Tuning a minibinder against formylmethanofuran dehydrogenase subunit E

The target, formylmethanofuran dehydrogenase subunit E from Chthonomonas (possibly one domain of it): MNTRLLPTLVTALLCGGLVSKPLPMQAETPQEWVALGQRVHGAFGSYIALGIRIGLDALQRLHAQRTEVKVTYQSGPKAPCPCVADGIMLATIATPGRGTLRVMAAPSSQPVFGIATITDMKTEQTLRYVIPASAQAFLDRCNQYSPIKRYWAVMKADPSSLYRVTLLRPTKSTKTAPPKSHPLAHAQVQPSR

The starting binder: QQQALQQFLQEQAKDYQDVMAEFRKELKADPGSPALKKEVADFKKDFAKAFQLSFQKFLAQQQ

Here is the predicted structure of the unmutated complex.
């Protein structure tokens, strides 16, 4: 580690912190996310990082708290494991034991990397995240980084390269209901390979 | 306490430099990319927020 740059870097980080809206003390640091992924999944892989990102994004969009959403995850046909689901679990506290996380045994027939459906249990608003098949190459490259660099690479990437989000159901209750016509690991890759 | 603070700051600086090293490689491959420049700026902002949280937690642990 080069300590000659330390004073300059500390000054820039402190100045950036002063002009940025602070995170609440209950939020996780990058190191805490890495540790949670290692403890719960056995390794902090890029799929876990993506799951965390998706989960946090969903809570923000839904204006939901942890424990207030239910999640269904389905891998695409060529995904090595549904490991993204564990990252979503970490962020949202949607879990198998609570009955709020379901990982579908059969893969999707769609040519995608994965699909997460996240529903606010209070409002029944549902977000659908589709992870494109093209995201896999980027995520696999991130697995060659150290865990902290991996975290940042996934968290800072252009979101349009990682997922597309759609809202499945209207949130307004004052409208007449529609007519009755109405129209997912595997094998855990070790991060220290 | 001075030793623990120095270790904490060195670890934060290493993490920052590791990510910036990857950005420098990307900039070498695509100099002047407006999209890449925005990614770097967004990273610096987000890292600063994460650093502030990490520092506050470090201080709380020293008490």
């Amino acid at each position: 580690m080069n300590t000659r740059l330390l004073p300059t870097l500390v000054t820039a980080l402190l100045c950036g912190g002063l002009v940025s809206k602070p995170l609440p003390m209950q939020a996780e640091t990058p190191q805490e996310w890495v540790a949670l992924g290692q403890r719960v999944h056995g390794a902090f892989g890029s799929y876990i990082a993506l799951g965390i990102r998706i989960g946090l994004d969903a809570l923000q969009r839904l204006h939901a708290q942890r424990t207030e959403v239910k999640v269904t995850y389905q891998s695409g046909p060529k995904a090595p494991c549904p490991c993204v689901a564990d990252g979503i679990m970490l962020a949202t506290i949607a879990t198998p034991g609570r009955g709020t996380l379901r990982v579908m045994a059969a893969p999707s027939s769609q040519p995608v990397f994965g699909i997460a459906t996240i529903t606010d249990m209070k409002t029944e608003q549902t977000l659908r995240y589709v992870i494109p098949a093209s995201a896999q190459a980027f995520l696999d490259r991130c697995n060659q980084y150290s865990p902290i660099k991996r975290y940042w690479a996934v968290m800072k990437a252009d979101p349009s390269s990682l997922y597309r989000v759609t809202l499945l159901r209207p949130t307004k209750s004052t409208k007449t209901a529609p007519p009755k016509s109405h129209p997912l690991a595997h094998a855990q890759v070790q991060p220290s390979r | 306490q001075q030793q623990a603070l120095q270790q904490f700051l060195q670890e934060q600086a290493k993490d920052y430099q590791d990510v910036m090293a990857e950005f420098r490689k990307e900039l070498k491959a695509d100099p002047g990319s407006p999209a890449l420049k925005k990614e770097v700026a967004d990273f610096k902002k987000d890292f600063a927020k994460a650093f502030q949280l990490s520092f506050q937690k470090f201080l709380a642990q020293q008490q």

Every structure and binding outcome here comes from computation, and none has been measured.

1. Q: In the binder's second helix, Phe43 rests on target Trp152. Binder Lys57 forms a salt bridge with target Glu32, hydrogen-bonds to the Met25 and Ala27 backbone, and lies against Met25 and Thr29. Are Phe43Ile and Lys57Met worth making? A: Probably not; binding is predicted to fall sharply, and no reliable complex emerges. Methionine lacks lysine's charge and hydrogen-bond donors, and isoleucine lacks an aromatic face, so either swap could be responsible.

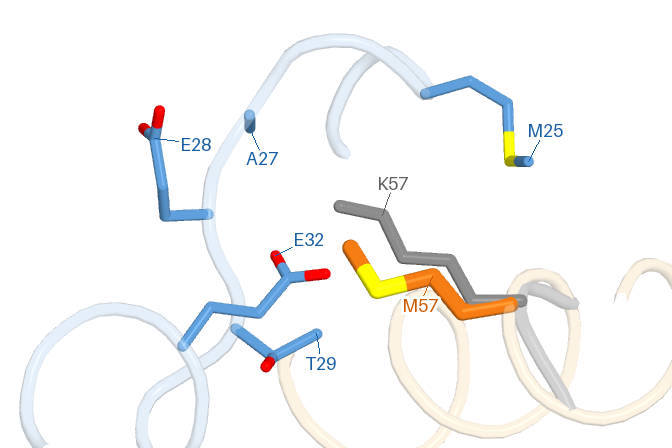
Lys57Met, overlaid on the earlier pose near target Met25, Ala27 and Glu32, with the old side chain gray, the new one orange and target residues blue. In every panel, a dashed line is a polar contact in that particular model; the description keeps to bonds found in a majority of the models.

2. Q: Binder Leu53, in the second helix, nestles among target Leu23, Met25, Ala27 and Thr29, while binder Gln56 only grazes Met25. How would you categorise Leu53Tyr with Gln56Arg? A: Strongly affinity-reducing, by prediction. The candidate has no dependable placement. Tyrosine may be too bulky for the loop around leucine, though the arginine cannot be excused.

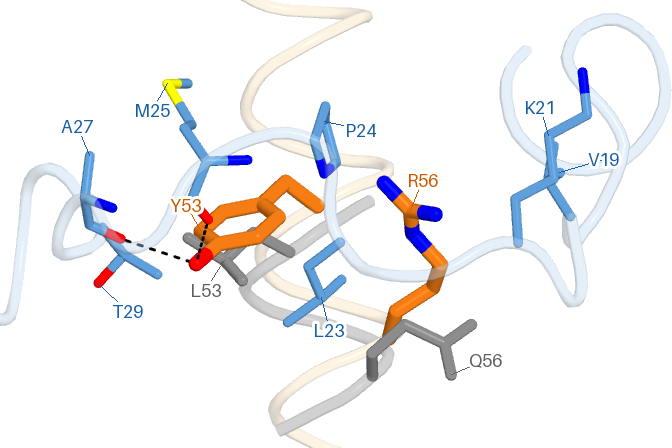
Leu53Tyr and Gln56Arg, with target Leu23, Met25, Ala27 and Thr29.

3. Q: In the binder's first helix, Lys14 makes no lasting target contact and Asp18 brushes target Lys149. Would Lys14Phe and Asp18Thr make the binder better? A: Probably not; predicted binding looks worse. Phe14 just reaches target Met1, and Thr18 has no stable partner. Losing a negative charge near Lys149 or exposing a greasy ring might matter, but such faint contacts explain little.

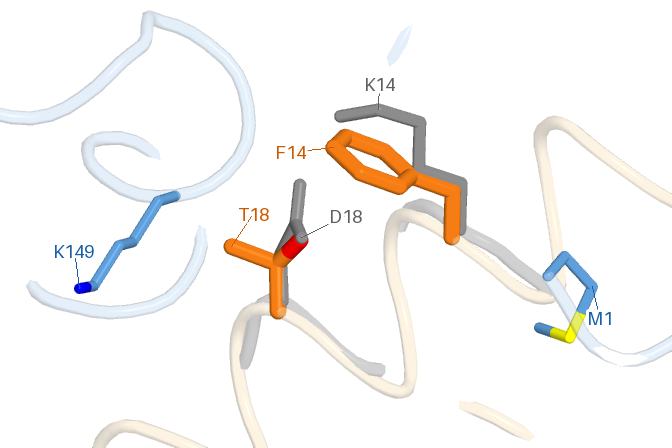
Lys14Phe and Asp18Thr, with target Met1 and Lys149.

4. Q: Binder Gln17, in the first helix, skims target Leu5 and Leu9, and binder Asp42, in the second, has no regular contact. Do Gln17Tyr and Asp42Asn compromise recognition? A: No, predicted recognition improves, and both swaps enter the working design. Tyr17 settles against both leucines, binder Ala13 gains contact with target Met1, and Asn42 stays clear. A ring covering hydrophobic side chains is a plausible reason, though the swaps are not tested separately.

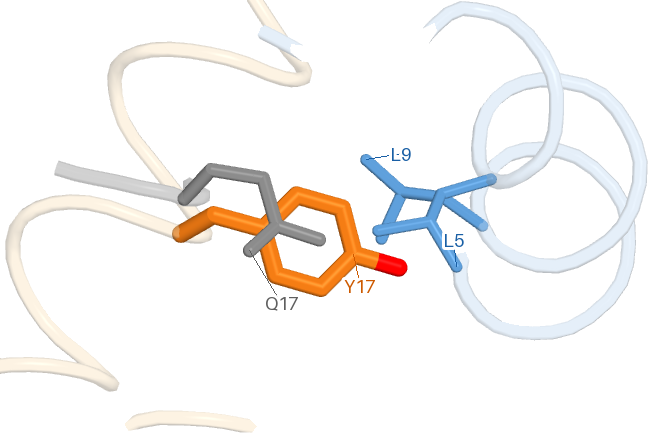
Gln17Tyr, with target Leu5 and Leu9.

5. Q: Binder Tyr17 now leans on target Leu5 and Leu9, and binder Ala50, in the second helix, sits against target Pro30 and Trp152. Are Tyr17Gln and Ala50Ser worthwhile? A: Not for binding; little change is expected, and the working design stays. Ser50 keeps both partners, probably because it is also small. Gln17 only grazes target Thr8, and the first helix loses contacts with target Met1, Leu9 and Val10. That this costs so little casts doubt on the tyrosine's importance.

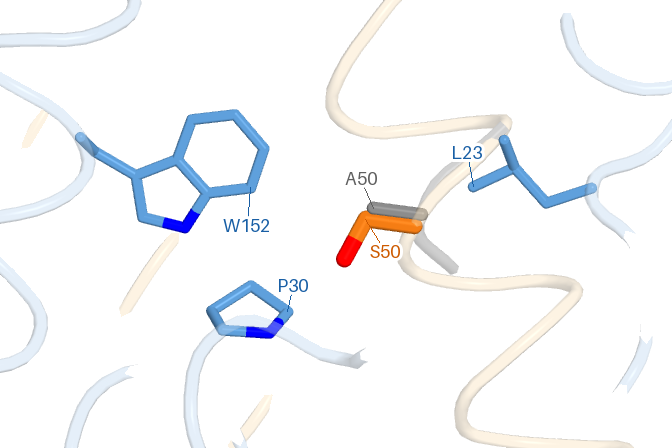
Ala50Ser, with target Pro30 and Trp152.

6. Q: Binder Glu22, in the first helix, touches and hydrogen-bonds to target Tyr145 and forms a salt bridge with Lys149. Binder Leu53 fills its site beside target Leu23 and Met25. What category fits Glu22Trp with Leu53Tyr? A: Affinity-reducing, with a large predicted loss and no trustworthy pose. Tyr53 has now appeared in two such candidates, which suggests crowding there. Tryptophan also gives up glutamate's charge pairing and may add to the damage.

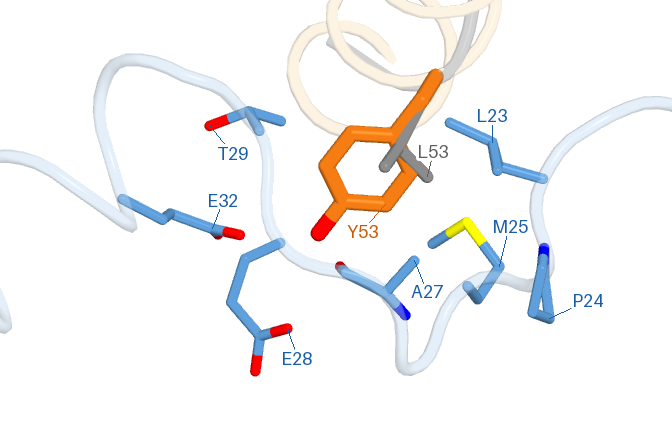
Leu53Tyr, overlaid on the earlier pose near target Leu23, Met25, Ala27 and Thr29.

7. Q: In the binder's second helix, Phe47 contacts target Leu13 and Trp152, and Lys49 lies along target Ser20 and Leu23. Would Phe47Tyr and Lys49Tyr improve the binder? A: Probably not; the prediction is far worse, with no convincing complex. Tyr47 may push a hydroxyl into a hydrophobic spot, or Tyr49 may fit poorly where a flexible chain lay.

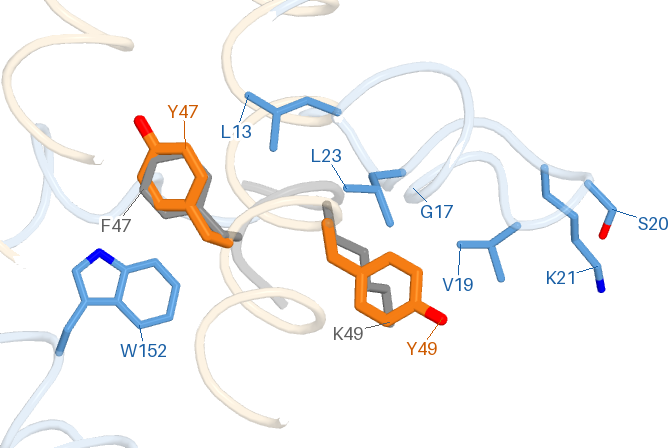
Phe47Tyr and Lys49Tyr, with target Leu13, Ser20, Leu23 and Trp152.

8. Q: Binder Glu22 engages target Tyr145 and Lys149, while binder Lys57 links target Glu32 with the Met25 and Ala27 backbone. Do Glu22Tyr and Lys57Arg compromise recognition? A: Yes, severely in the prediction, which finds no secure pose. Arginine keeps the positive charge, but its broad tip may not fit lysine's site. The ring at position 22 is another possible cause.

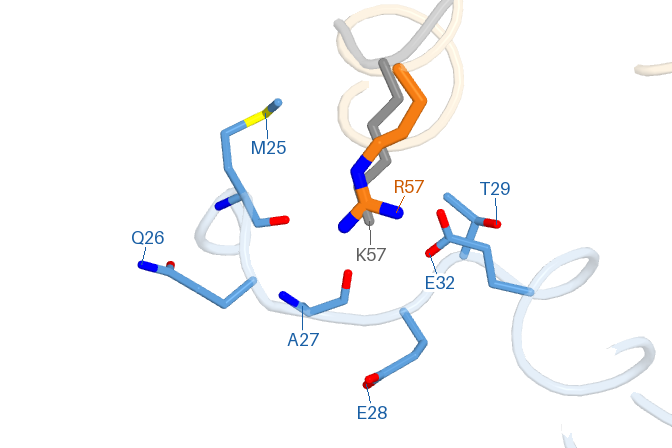
Lys57Arg, overlaid on the earlier pose near target Met25, Ala27 and Glu32.

9. Q: Binder Glu22 still meets target Tyr145 and Lys149, and binder Ala50 is tucked against target Pro30 and Trp152. Is it worth trying Glu22Phe with Ala50Lys? A: Probably not; a steep fall in binding is predicted, and the placement is unreliable. Lysine likely overfills a space that takes alanine or serine. As with the other aromatics at position 22, the companion swap hides phenylalanine's own effect.

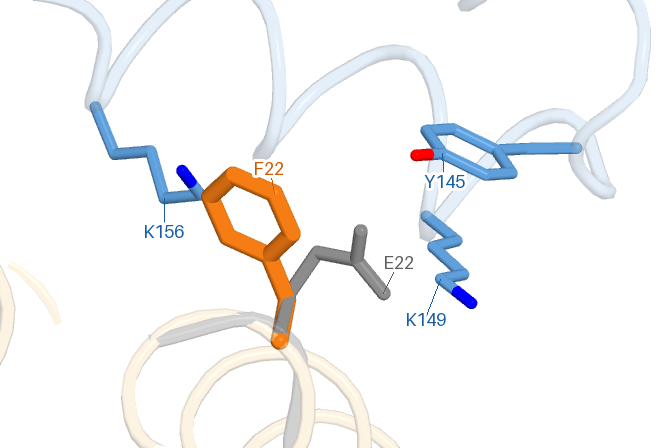
Glu22Phe, overlaid on the earlier pose near target Tyr145 and Lys149.

10. Q: Binder Glu22 bonds with target Tyr145 and Lys149, whereas Pro34, in the binder's second helix, has no persistent target contact. How do Glu22Asp and Pro34Glu classify? A: Affinity-enhancing, by prediction, and both join the working design. The shorter Asp22 keeps the Lys149 salt bridge but lets go of Tyr145, and binder Lys57 loses touch with target Thr29. Glu34 finds no partner. The contacts do not explain the gain; replacing proline might alter the helix itself.

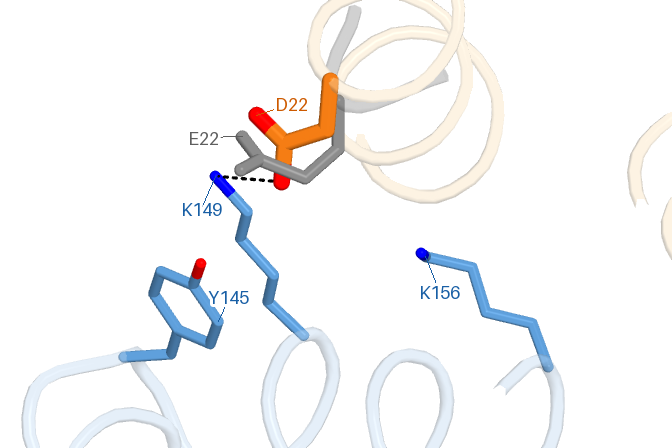
Glu22Asp, with target Tyr145 and Lys149.

11. Q: Gln1, at the binder's tip, has no settled contact, and binder Tyr17 currently rests on target Met1 and Leu9. Would Gln1Asn and Tyr17Gln make a better binder? A: Probably not; binding is predicted to weaken. Asn1 stays free, and Gln17 meets target Leu5. Binder Ala13 and Phe51 gain contacts, but binder Leu9, Tyr16 and Phe47 lose theirs with target Val10, Leu9 and Leu13, respectively. The ring may help organise this hydrophobic patch, though its removal in candidate 5, alongside another swap, made little difference.

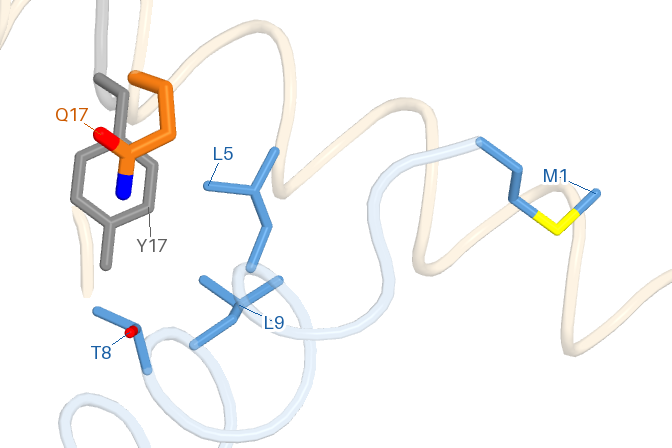
Tyr17Gln, with target Met1, Leu5 and Leu9.

12. Q: Binder Asp22 pairs with target Lys149, and binder Phe43 presses on target Trp152 and Lys156. Do Asp22Glu and Phe43Tyr compromise recognition? A: Yes, predicted recognition suffers greatly. Glu22 touches Lys149 without a salt bridge, and Tyr43 keeps Trp152 but loses Lys156. Glutamate served in earlier working designs, so the added hydroxyl at position 43 is a reasonable suspect, though the reversal may contribute.

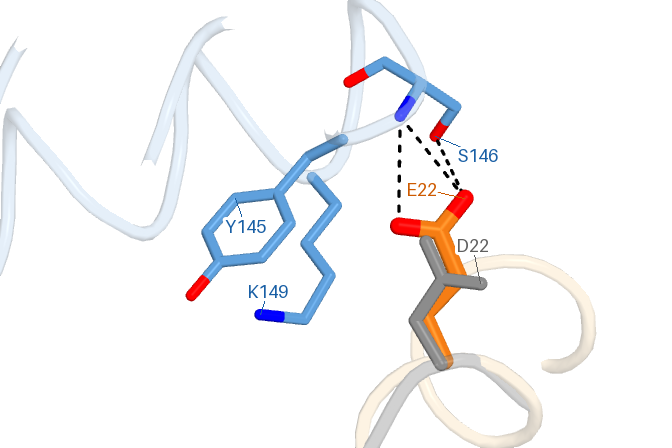
Asp22Glu, with the old binder overlaid on the new pose near target Tyr145, Ser146 and Lys149.

13. Q: Binder Asp15, in the first helix, hydrogen-bonds to target Gln31 and touches Ile148. Binder Ala50 adjoins target Pro30 and Trp152. Are Asp15Asn and Ala50Ser worth it? A: Not for binding; about the same strength is expected, so neither is kept. Asn15 retains only Ile148, and Ser50 only Pro30. Binder Val19 shifts from target Trp152 and Lys156 toward Ile148, while binder Asp22 trades its salt bridge for contact with target Tyr145 and a hydrogen bond to the Ser146 backbone. These new contacts may offset the losses.

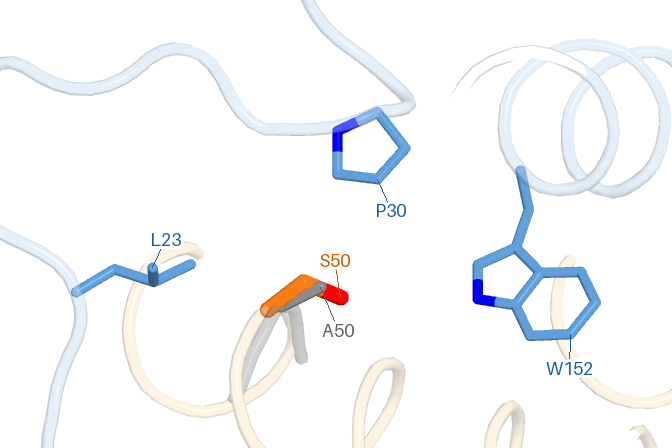
Ala50Ser, with target Pro30 and Trp152.

14. Q: Binder Asp22 holds its salt bridge to target Lys149, and binder Asn42 has no consistent partner. Into which category do Asp22Lys and Asn42Asp fall? A: Affinity-enhancing, as modelled, and both pass into the working design. Lys22 lies across target Tyr145, Lys149 and Ala153. Asp42 brushes target Lys156, which gains a salt bridge with binder Asp46 and loses contact with binder Val19 and Phe23. Lysine's long hydrocarbon stem and the new charge pair may each help, and the original salt bridge appears dispensable.

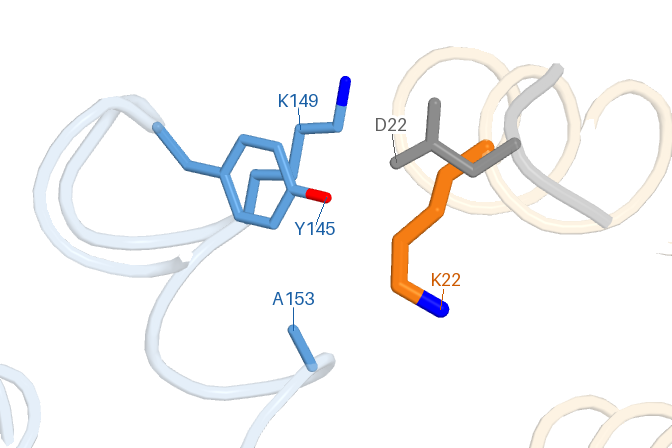
Asp22Lys, with target Tyr145, Lys149 and Ala153.

15. Q: Binder Asp15 meets target Gln31 and Ile148, and binder Lys57 bonds to target Glu32 and the Met25 and Ala27 backbone. Would Asp15Asn and Lys57Glu make the binder better? A: Probably not; predicted binding is much worse, and no credible pose remains. Asn15 was tolerated in candidate 13, which points toward Glu57. It would likely repel Glu32 and cannot donate hydrogen bonds to backbone carbonyls.

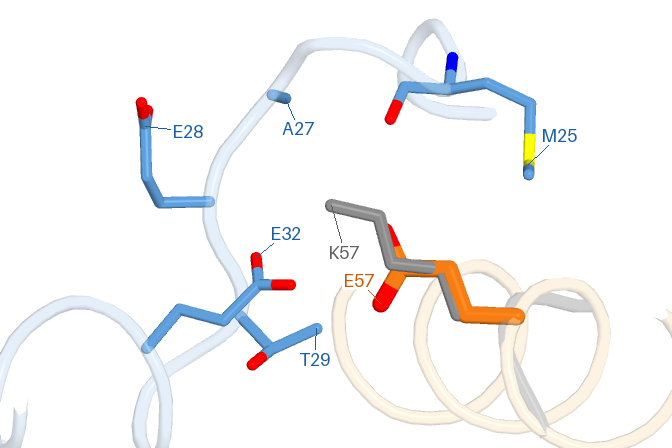
Lys57Glu, overlaid on the earlier pose near target Met25, Ala27 and Glu32.

The best design overall is candidate 14, which carries Gln17Tyr, Glu22Lys and Pro34Glu, with Asp42 restored. It is predicted to bind far better than the start, with a confidently modelled interface.

Its sequence: QQQALQQFLQEQAKDYYDVMAKFRKELKADPGSEALKKEVADFKKDFAKAFQLSFQKFLAQQQ

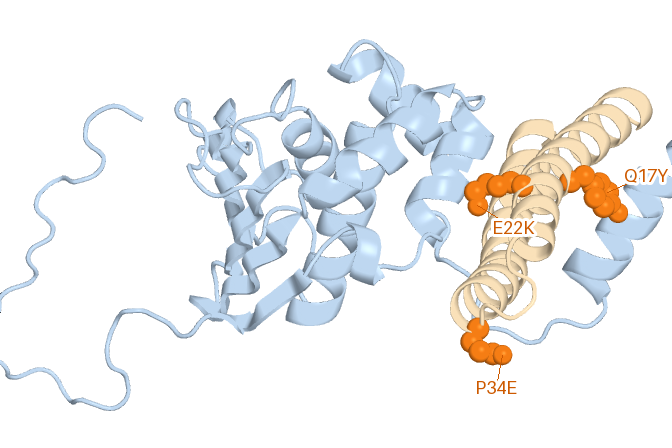
The final complex, with the target pale blue, the binder pale orange and side chains that differ from the start as orange spheres.

What does this target want? The predictions favor a hydrophobic cluster around target Trp152, made of binder Val19, Phe43, Phe47 and a small residue at position 50, either alanine or serine. Nearby, binder Phe51 covers target Leu14. Along the target loop from Ser20 to Thr29, they favor binder Lys49 and a compact aliphatic Leu53, with Lys57 bonding to the backbone and to target Glu32.

At the edges, the predictions favor binder Lys22 lying over target Tyr145, Lys149 and Ala153, and binder Asp46 pairing with target Lys156. Binder Asp15 reaches target Gln31, though asparagine seems acceptable there, and binder Glu39 meets target Ala157 and the Asp158 backbone. Tyr17 and Glu34 arrive with predicted gains, but neither is among the final interface's main contacts.

The predictions argue against methionine, arginine or glutamate at binder position 57, tyrosine at 53, and isoleucine or tyrosine at 43. Lysine at 50, tyrosine at 47 or 49, and aromatics at 22 are also suspect. Every candidate combines two swaps, so the cautions are firmest where different pairings agree, as at positions 53 and 57.